The binder covered a surface made of one helix face, the neighbouring strands and a loop rich in small residues. This patch offered serine hydroxyls, a few charges, hydrophobic side chains and exposed backbone. It belonged to a putative Se/S carrier protein-like domain-containing protein from Clostridia, and the binder was a nanobody (VHH).

Target sequence: MEKYYLITFENSSGAMKTERYLKAQNFRLAVMPTPTYITKSCGISIRVEEEQGEKVKQLLERGETIYKNLYKKEENEMRKIL

Starting nanobody: QVQLQESGGGLVQAGGSLRLSCAASGRTPSIILMAWFRQTPGKEREFVAAIEWINGDTLYADSVKGRLTISRGNAKNTVSLQMNVLKPDDTAVYYCAAQGLNEPGNDYYWGQGTQVTVSS

In silico complex, binder last:
Amino acid sequence: MEKYYLITFENSSGAMKTERYLKAQNFRLAVMPTPTYITKSCGISIRVEEEQGEKVKQLLERGETIYKNLYKKEENEMRKIL
Amino acid sequence: QVQLQESGGGLVQAGGSLRLSCAASGRTPSIILMAWFRQTPGKEREFVAAIEWINGDTLYADSVKGRLTISRGNAKNTVSLQMNVLKPDDTAVYYCAAQGLNEPGNDYYWGQGTQVTVSS
Repeated sequence: MEKYYLITFENSSGAMKTERYLKAQNFRLAVMPTPTYITKSCGISIRVEEEQGEKVKQLLERGETIYKNLYKKEENEMRKIL
Repeated sequence: QVQLQESGGGLVQAGGSLRLSCAASGRTPSIILMAWFRQTPGKEREFVAAIEWINGDTLYADSVKGRLTISRGNAKNTVSLQMNVLKPDDTAVYYCAAQGLNEPGNDYYWGQGTQVTVSS
């Protein structure tokens, strides 16, 4: 149940810009508090469900919008992908 | 360190309005982001709205767009949430949160929460 992708940001301007961009690309997303163990990041992050993860990953790899890191949440782990 | 104090919660009938306020006090860093989250029992804390302190940009959850408005308050380091056309689904504890400039990472300062209850 707790499998998803998390996009983190340097600052809130980046988070807001990317939220708008992904919404315009018809992603289903949720804004959430950044987990406390992910430091040196904006306090808000964007969650994208697992089904959309590969599409989001490719979009970020192409530099289509601003982000700091992309993480993948598994049952008990949070792994940095990008 | 920083204390956040919410006020303005209460009981209201569906369709009604409430205005929440949150003030930061104590040793206050330069605030860069203030936000509201809400939580119902058994669910994760849900994002409601945020305001970027310097430029005033705002962000809203889809479920509240057009009904709730976040703004800077009249007093220093104060944020408000104007809540209009309230629905029973808006019933929750509302938490104020703030991120300061010199707080690396993702740690918010959190308030204790204020209950909003919307009845039919």

Every structure here, and every gain, loss or lack of change, was estimated by computation and not measured. Residues are numbered sequentially along each chain, not by an antibody scheme. Each round made one substitution in the template, the best nanobody up to that point.

## Round 1: Asn106Ala

Asn106Ala, in CDR3, was predicted to be harmless. The asparagine had hydrogen-bonded to the backbone of target Thr34 and Pro35 while resting against Thr34. Alanine kept the packing and gave up both bonds, which suggested that they added little in this setting. As with every tie, the template stayed as it was.

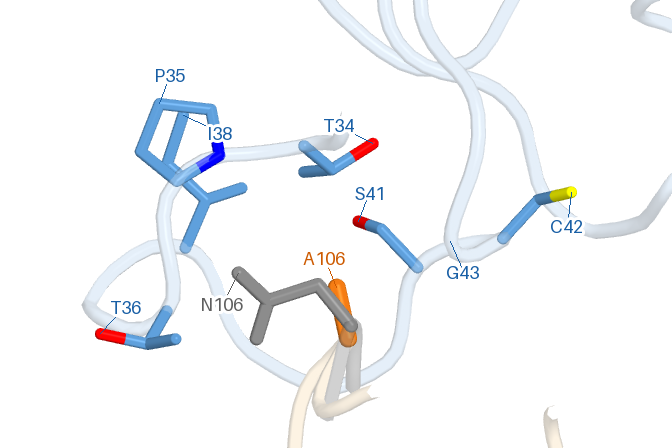
Asn106Ala, with the old side chain in gray, the new one in orange, and target residues including Thr34 and Pro35 in blue. The close-ups each come from a single predicted structure, whose polar contacts are dashed; some don't hold up in repeat predictions, and the text doesn't count them.

## Round 2: Leu59Lys

Leu59Lys, in CDR2, ranked far worse and was discarded. The leucine had lain against target Met16, Glu19 and Val31, spanning helix and strand. With lysine, the nanobody could not be placed reliably. Although target Glu19 offered an opposite charge, the cost of putting a charged group on a largely hydrophobic patch probably dominated.

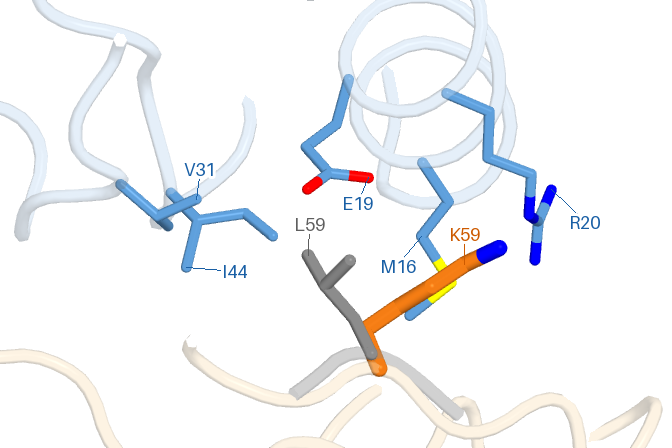
Leu59Lys laid onto the template's pose, near target Met16, Glu19 and Val31.

## Round 3: Leu59Phe

At the same position, Leu59Phe was predicted to weaken binding greatly. Leucine's fit against target Met16, Glu19 and Val31 gave way to an uncertain binding mode. Hydrophobicity alone was apparently insufficient, and a rigid ring may have been too large for a space that suited a branched aliphatic chain. Leucine stayed.

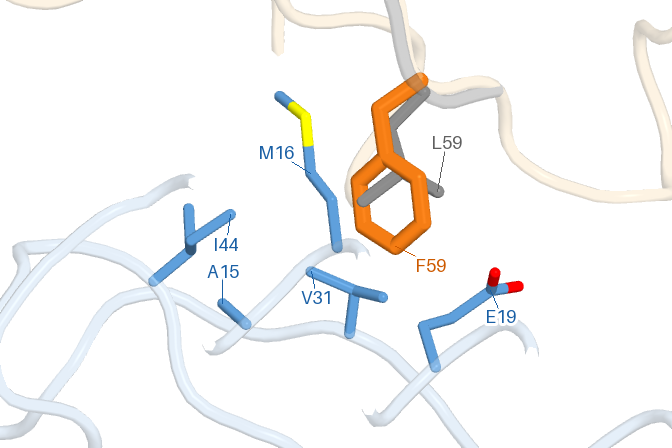
Leu59Phe laid onto the template's pose, near target Ala15, Met16, Glu19 and Val31.

## Round 4: Thr58Phe

Thr58Phe, in CDR2, ranked level with the template and was not kept. Threonine had only grazed target Met16 and Arg20. The phenylalanine hydrogen-bonded to that arginine through its backbone, a contact that needs no particular side chain, and binder Asn106 gained a bond to the backbone of target Ser41. The ring itself seemed to find nothing useful to cover.

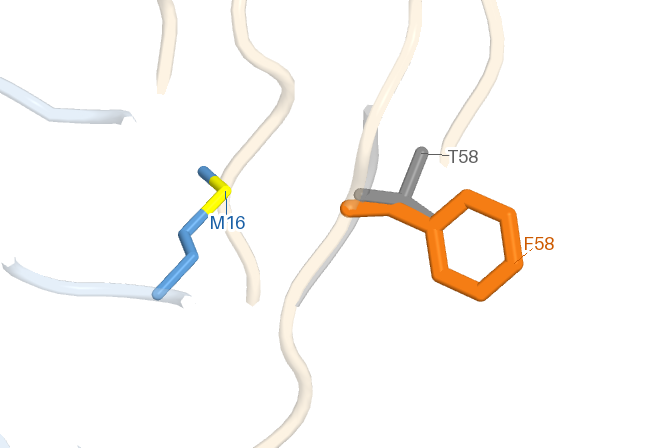
Thr58Phe beside target Met16.

## Round 5: Glu52His

The CDR2 substitution Glu52His was predicted to be very harmful, so glutamate remained. It had hydrogen-bonded to target Ser12 and sat against both Ser12 and Ser13 on the helix. The histidine variant yielded no trustworthy complex. Histidine can form hydrogen bonds, but its stiff ring may have presented them poorly to these serines, and it also lacked the negative charge.

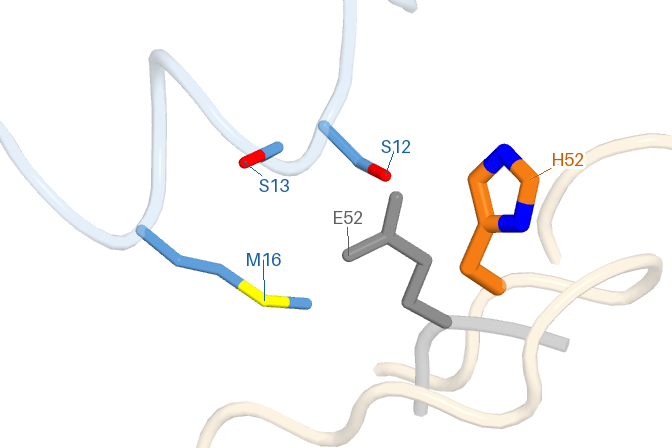
Glu52His with target Ser12, Ser13 and Met16.

## Round 6: Gln99Leu

Gln99Leu, in CDR3, ranked far below the template and was dropped. The glutamine had formed a hydrogen bond to the backbone of target Gly43, and with leucine the nanobody's placement became uncertain. Leucine is similar in size but has no polar group, so it probably left the backbone of the target loop without a partner.

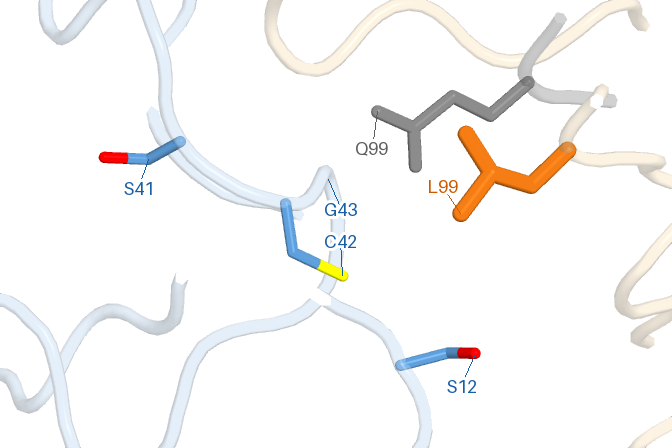
Gln99Leu near target Ser41, Cys42 and Gly43.

## Round 7: Tyr108Thr

Predicted binding was essentially unchanged by Tyr108Thr, in CDR3. The tyrosine had leaned on target Gly43 and Ile44, whereas the shorter threonine scarcely reached Gly43. Elsewhere, the backbone of binder Thr58 gained a hydrogen bond to target Arg20. The aromatic ring appeared dispensable, but with nothing gained overall the template retained it.

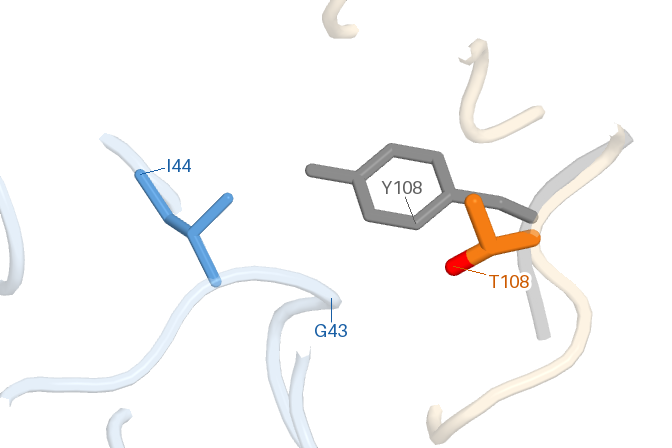
Tyr108Thr beside target Gly43 and Ile44.

## Round 8: Leu33Thr

Leu33Thr, in CDR1, was predicted to weaken binding and was set aside. Leucine had nestled against target Ser12 and Ile44, and the variant had no dependable pose. Being shorter and more polar, threonine probably could not fill the space between helix and strand or match the hydrophobic contact with the target's isoleucine.

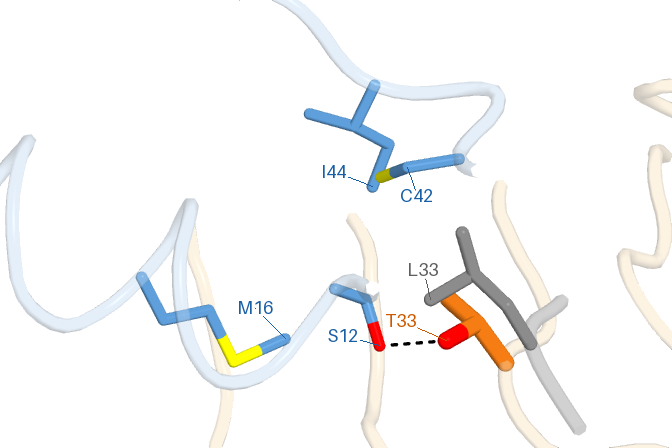
Leu33Thr among target Ser12, Met16, Cys42 and Ile44.

## Round 9: Ile32Asp

Ile32Asp, in CDR1, ranked better and entered the template. Isoleucine had made no lasting contact with the target, while aspartate hydrogen-bonded to target Ser12. Binder Glu52 lost its own bond to that serine, and the backbone of binder Thr58 gained one to target Arg20. A carboxylate plausibly suited this polar spot better than an idle hydrophobic group, although the serine had really exchanged partners, so the new bond may not explain the whole gain.

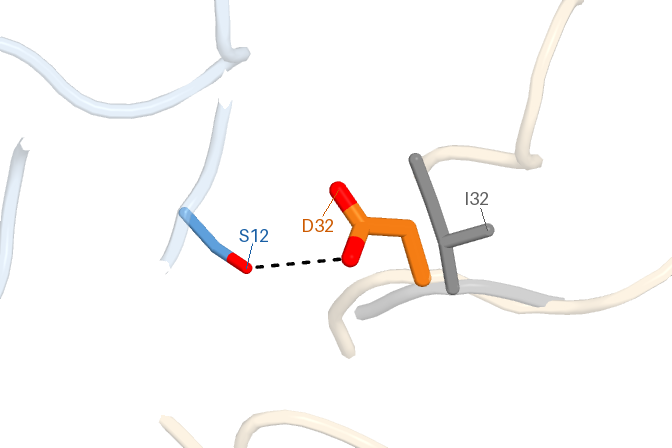
Ile32Asp next to target Ser12.

## Round 10: Gln99Asn

Gln99Asn was predicted to be neutral and was not adopted. In the current template, the glutamine bonded to the backbone of target Ser41 and Gly43 and touched Cys42. Asparagine, one carbon shorter, held only the Gly43 bond, while binder Asp32 gained one to the backbone of target Ser12. Set beside the leucine result, this suggested that an amide able to reach target Gly43 mattered more than exact length.

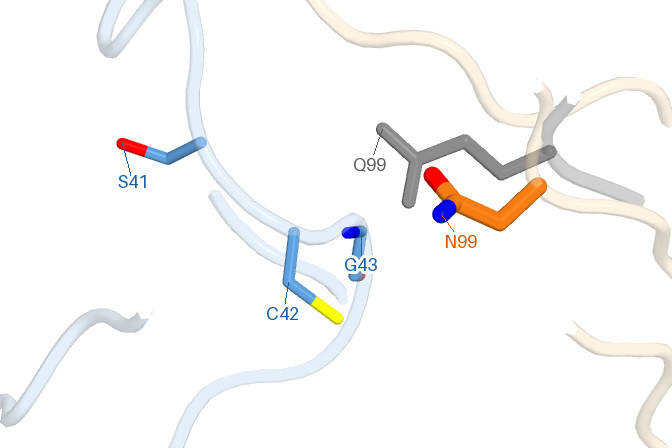
Gln99Asn with target Ser41, Cys42 and Gly43.

## Round 11: Glu52Ile

With Glu52Ile, the nanobody ranked far worse, and the substitution was rejected. Glutamate had by now been lying against target Ser13 and Met16 without its earlier hydrogen bond, yet replacing it still left the complex poorly defined. A branched, nonpolar side chain was probably a poor neighbour for the polar groups on this part of the helix.

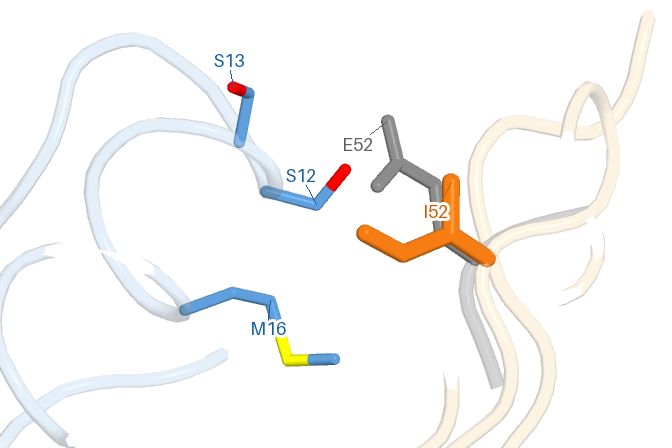
Glu52Ile near target Ser12, Ser13 and Met16.

## Round 12: Asp57Asn

Asp57Asn, in CDR2, was predicted to be harmless. Aspartate had formed a salt bridge with target Arg20 and pressed on Met16, while asparagine merely brushed the methionine. Binder Phe37 and Trp110 also lost contact with target Met32 and Pro33, respectively. Those losses may have been offset by new hydrogen bonds from binder Glu52 to target Ser12 and the Ser13 backbone. The template kept aspartate.

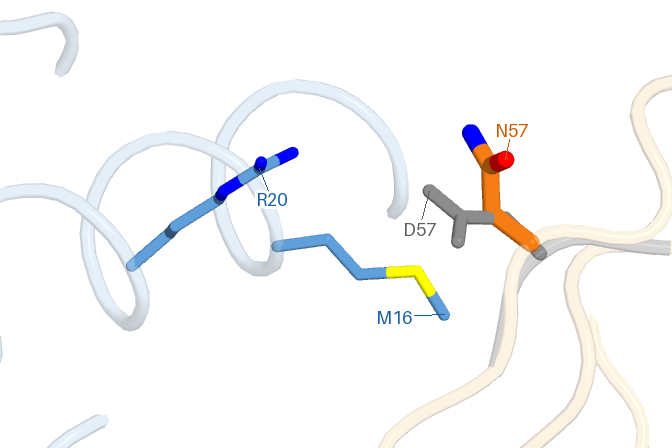
Asp57Asn beside target Met16 and Arg20.

## Round 13: Glu52Asp

Glu52Asp was predicted to strengthen binding and was carried forward with Ile32Asp. Where glutamate had only rested on target Ser13 and Met16, aspartate hydrogen-bonded to Ser12 and the Ser13 backbone while contacting Ser12 and Met16. Binder Asp32 gave up its bond to target Ser12. Since the charge was unchanged, the benefit probably came from geometry, with the shorter chain holding the carboxylate where both hydroxyl and backbone could reach it.

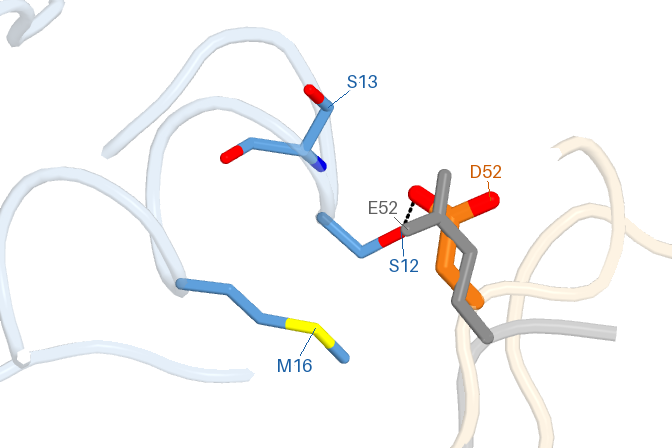
Glu52Asp with target Ser12, Ser13 and Met16.

## Round 14: Tyr108Leu

In CDR3, Tyr108Leu was predicted to be helpful, and it joined the template. Tyrosine at this stage contacted only target Gly43, whereas leucine covered both Gly43 and Pro33. A proline ring offers a small hydrocarbon surface, which leucine apparently reached more readily than either the flat tyrosine or the short threonine tried earlier.

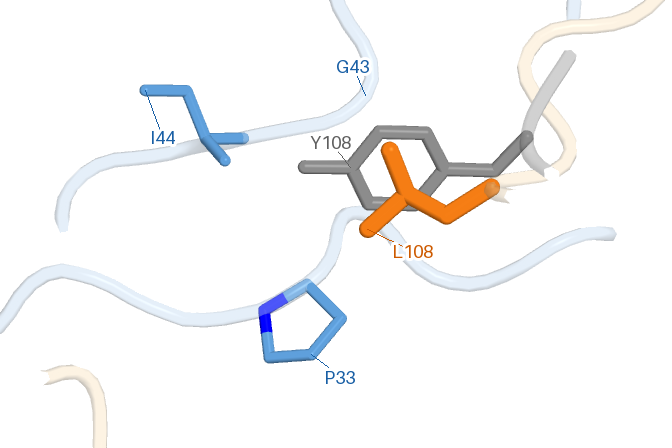
Tyr108Leu near target Pro33, Gly43 and Ile44.

## Round 15: Asp52Arg

Asp52Arg ranked worse, leaving aspartate in place. Arginine still hydrogen-bonded to target Ser12 and lay along Ser12, Ser13 and Met16, but the bond to the Ser13 backbone disappeared. Binder Asp32 regained its bond to target Ser12, while binder Gln99 and Asn106 lost theirs to the backbone of target Ser41 and Ile38, respectively. Arginine's side chain cannot accept a hydrogen bond from a backbone NH, and its length may have shifted the nanobody enough to loosen CDR3.

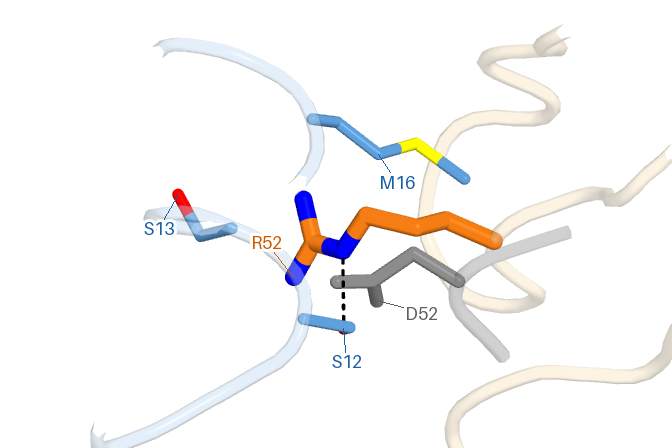
Asp52Arg beside target Ser12, Ser13 and Met16.

## Round 16: Gly105Glu

Gly105Glu, in CDR3, made no appreciable difference to predicted binding and was not retained. Glycine had been in marginal contact with target Lys40. Glutamate could in principle have paired with that lysine, but it made no persistent contact with the target and probably faced solvent.

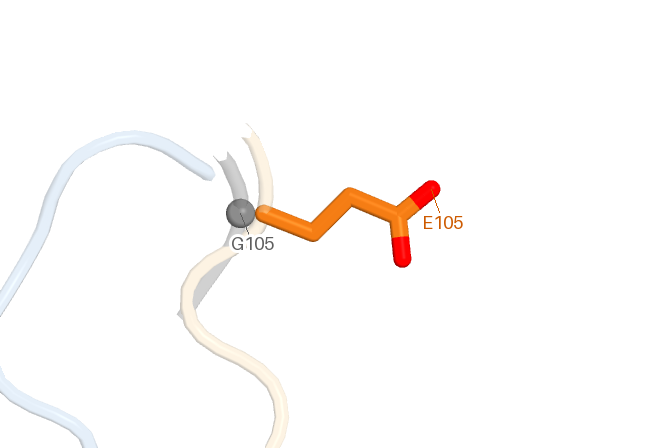
Gly105Glu, with no target residue close enough to be drawn.

## Round 17: Ile51Val

The ranking hardly moved with Ile51Val, in CDR2, and isoleucine stayed. Both side chains only skimmed target Met16. Removing one carbon from a residue so weakly involved appeared to leave the interface much as it had been.

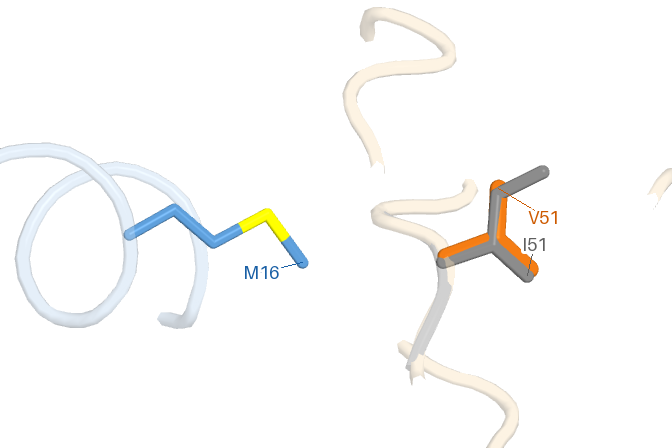
Ile51Val near target Met16.

## Round 18: Thr58Arg

Thr58Arg was predicted to neither strengthen nor weaken binding, so the template was unchanged. Both residues made the same hydrogen bond from their backbone to target Arg20, and the added positive charge carried no evident penalty. Together with the phenylalanine result, this pointed to a position whose side chain mattered little.

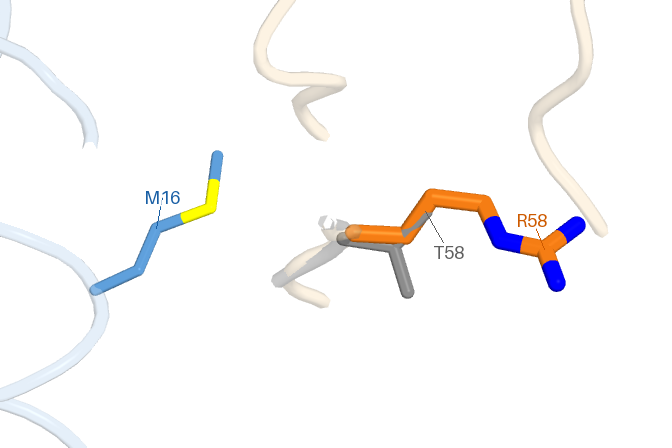
Thr58Arg next to target Met16.

## Round 19: Asn106Ser

Asn106Ser ranked about the same as the template and was not taken up. Serine preserved the asparagine's packing against target Thr34 and Ser41 and its bond to the Ile38 backbone. It added a bond to the backbone of target Pro35, and binder Pro104 formed a backbone-to-backbone bond with target Lys40. As with alanine, changing the hydrogen bonds here had little effect, perhaps because water competes well for such loop groups.

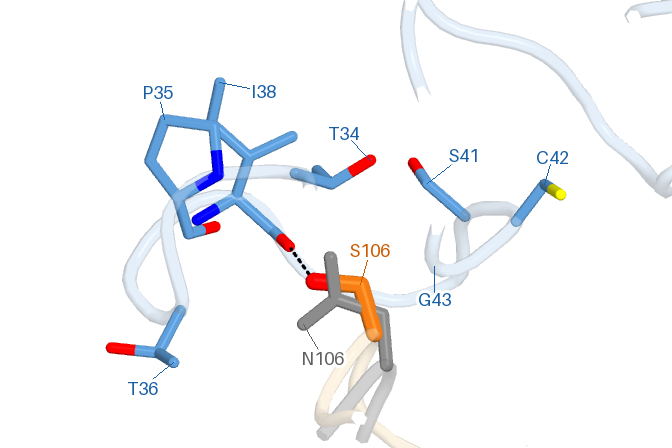
Asn106Ser among target Thr34, Pro35, Ile38 and Ser41.

## The resulting design

The best design was Ile32Asp+Glu52Asp+Tyr108Leu. It ranked far better than the starting nanobody, and its interface was predicted with confidence.

Final nanobody: QVQLQESGGGLVQAGGSLRLSCAASGRTPSIDLMAWFRQTPGKEREFVAAIDWINGDTLYADSVKGRLTISRGNAKNTVSLQMNVLKPDDTAVYYCAAQGLNEPGNDLYWGQGTQVTVSS

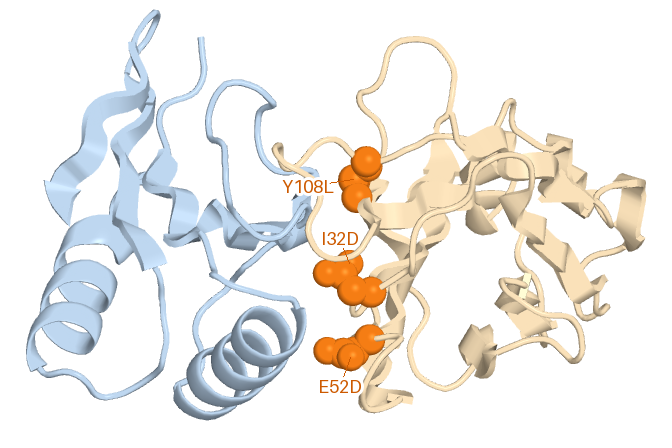
The whole final complex, with the target in pale blue, the binder in pale orange and the side chains of Ile32Asp+Glu52Asp+Tyr108Leu as orange spheres.

## What the target wanted from a binder

At target Ser12 and Ser13, the predictions favored a short, acidic hydrogen-bond acceptor. Aspartate was best at binder position 52, ahead of glutamate. Aspartate was also preferred to isoleucine at binder position 32, although its bond to the target did not persist in the final design.

On the hydrophobic surface, they favored leucine at binder positions 33, 59 and 108, against target Ile44, Met16 and Pro33, respectively. At the target loop, they favored an amide, glutamine or asparagine, at binder position 99 to engage the backbone of target Gly43. The binder's framework residues Phe37, Phe47 and Trp110 covered the target strand from Val31 to Pro33, and binder Asp62 paired with target Lys23, but none of these was varied.

Binder positions 51, 57, 58, 105 and 106 tolerated the substitutions tried without benefiting. The choices to avoid, by these predictions, were histidine, isoleucine or arginine at binder position 52, lysine or phenylalanine at 59, the smaller and more polar threonine at 33, and the nonpolar leucine at 99.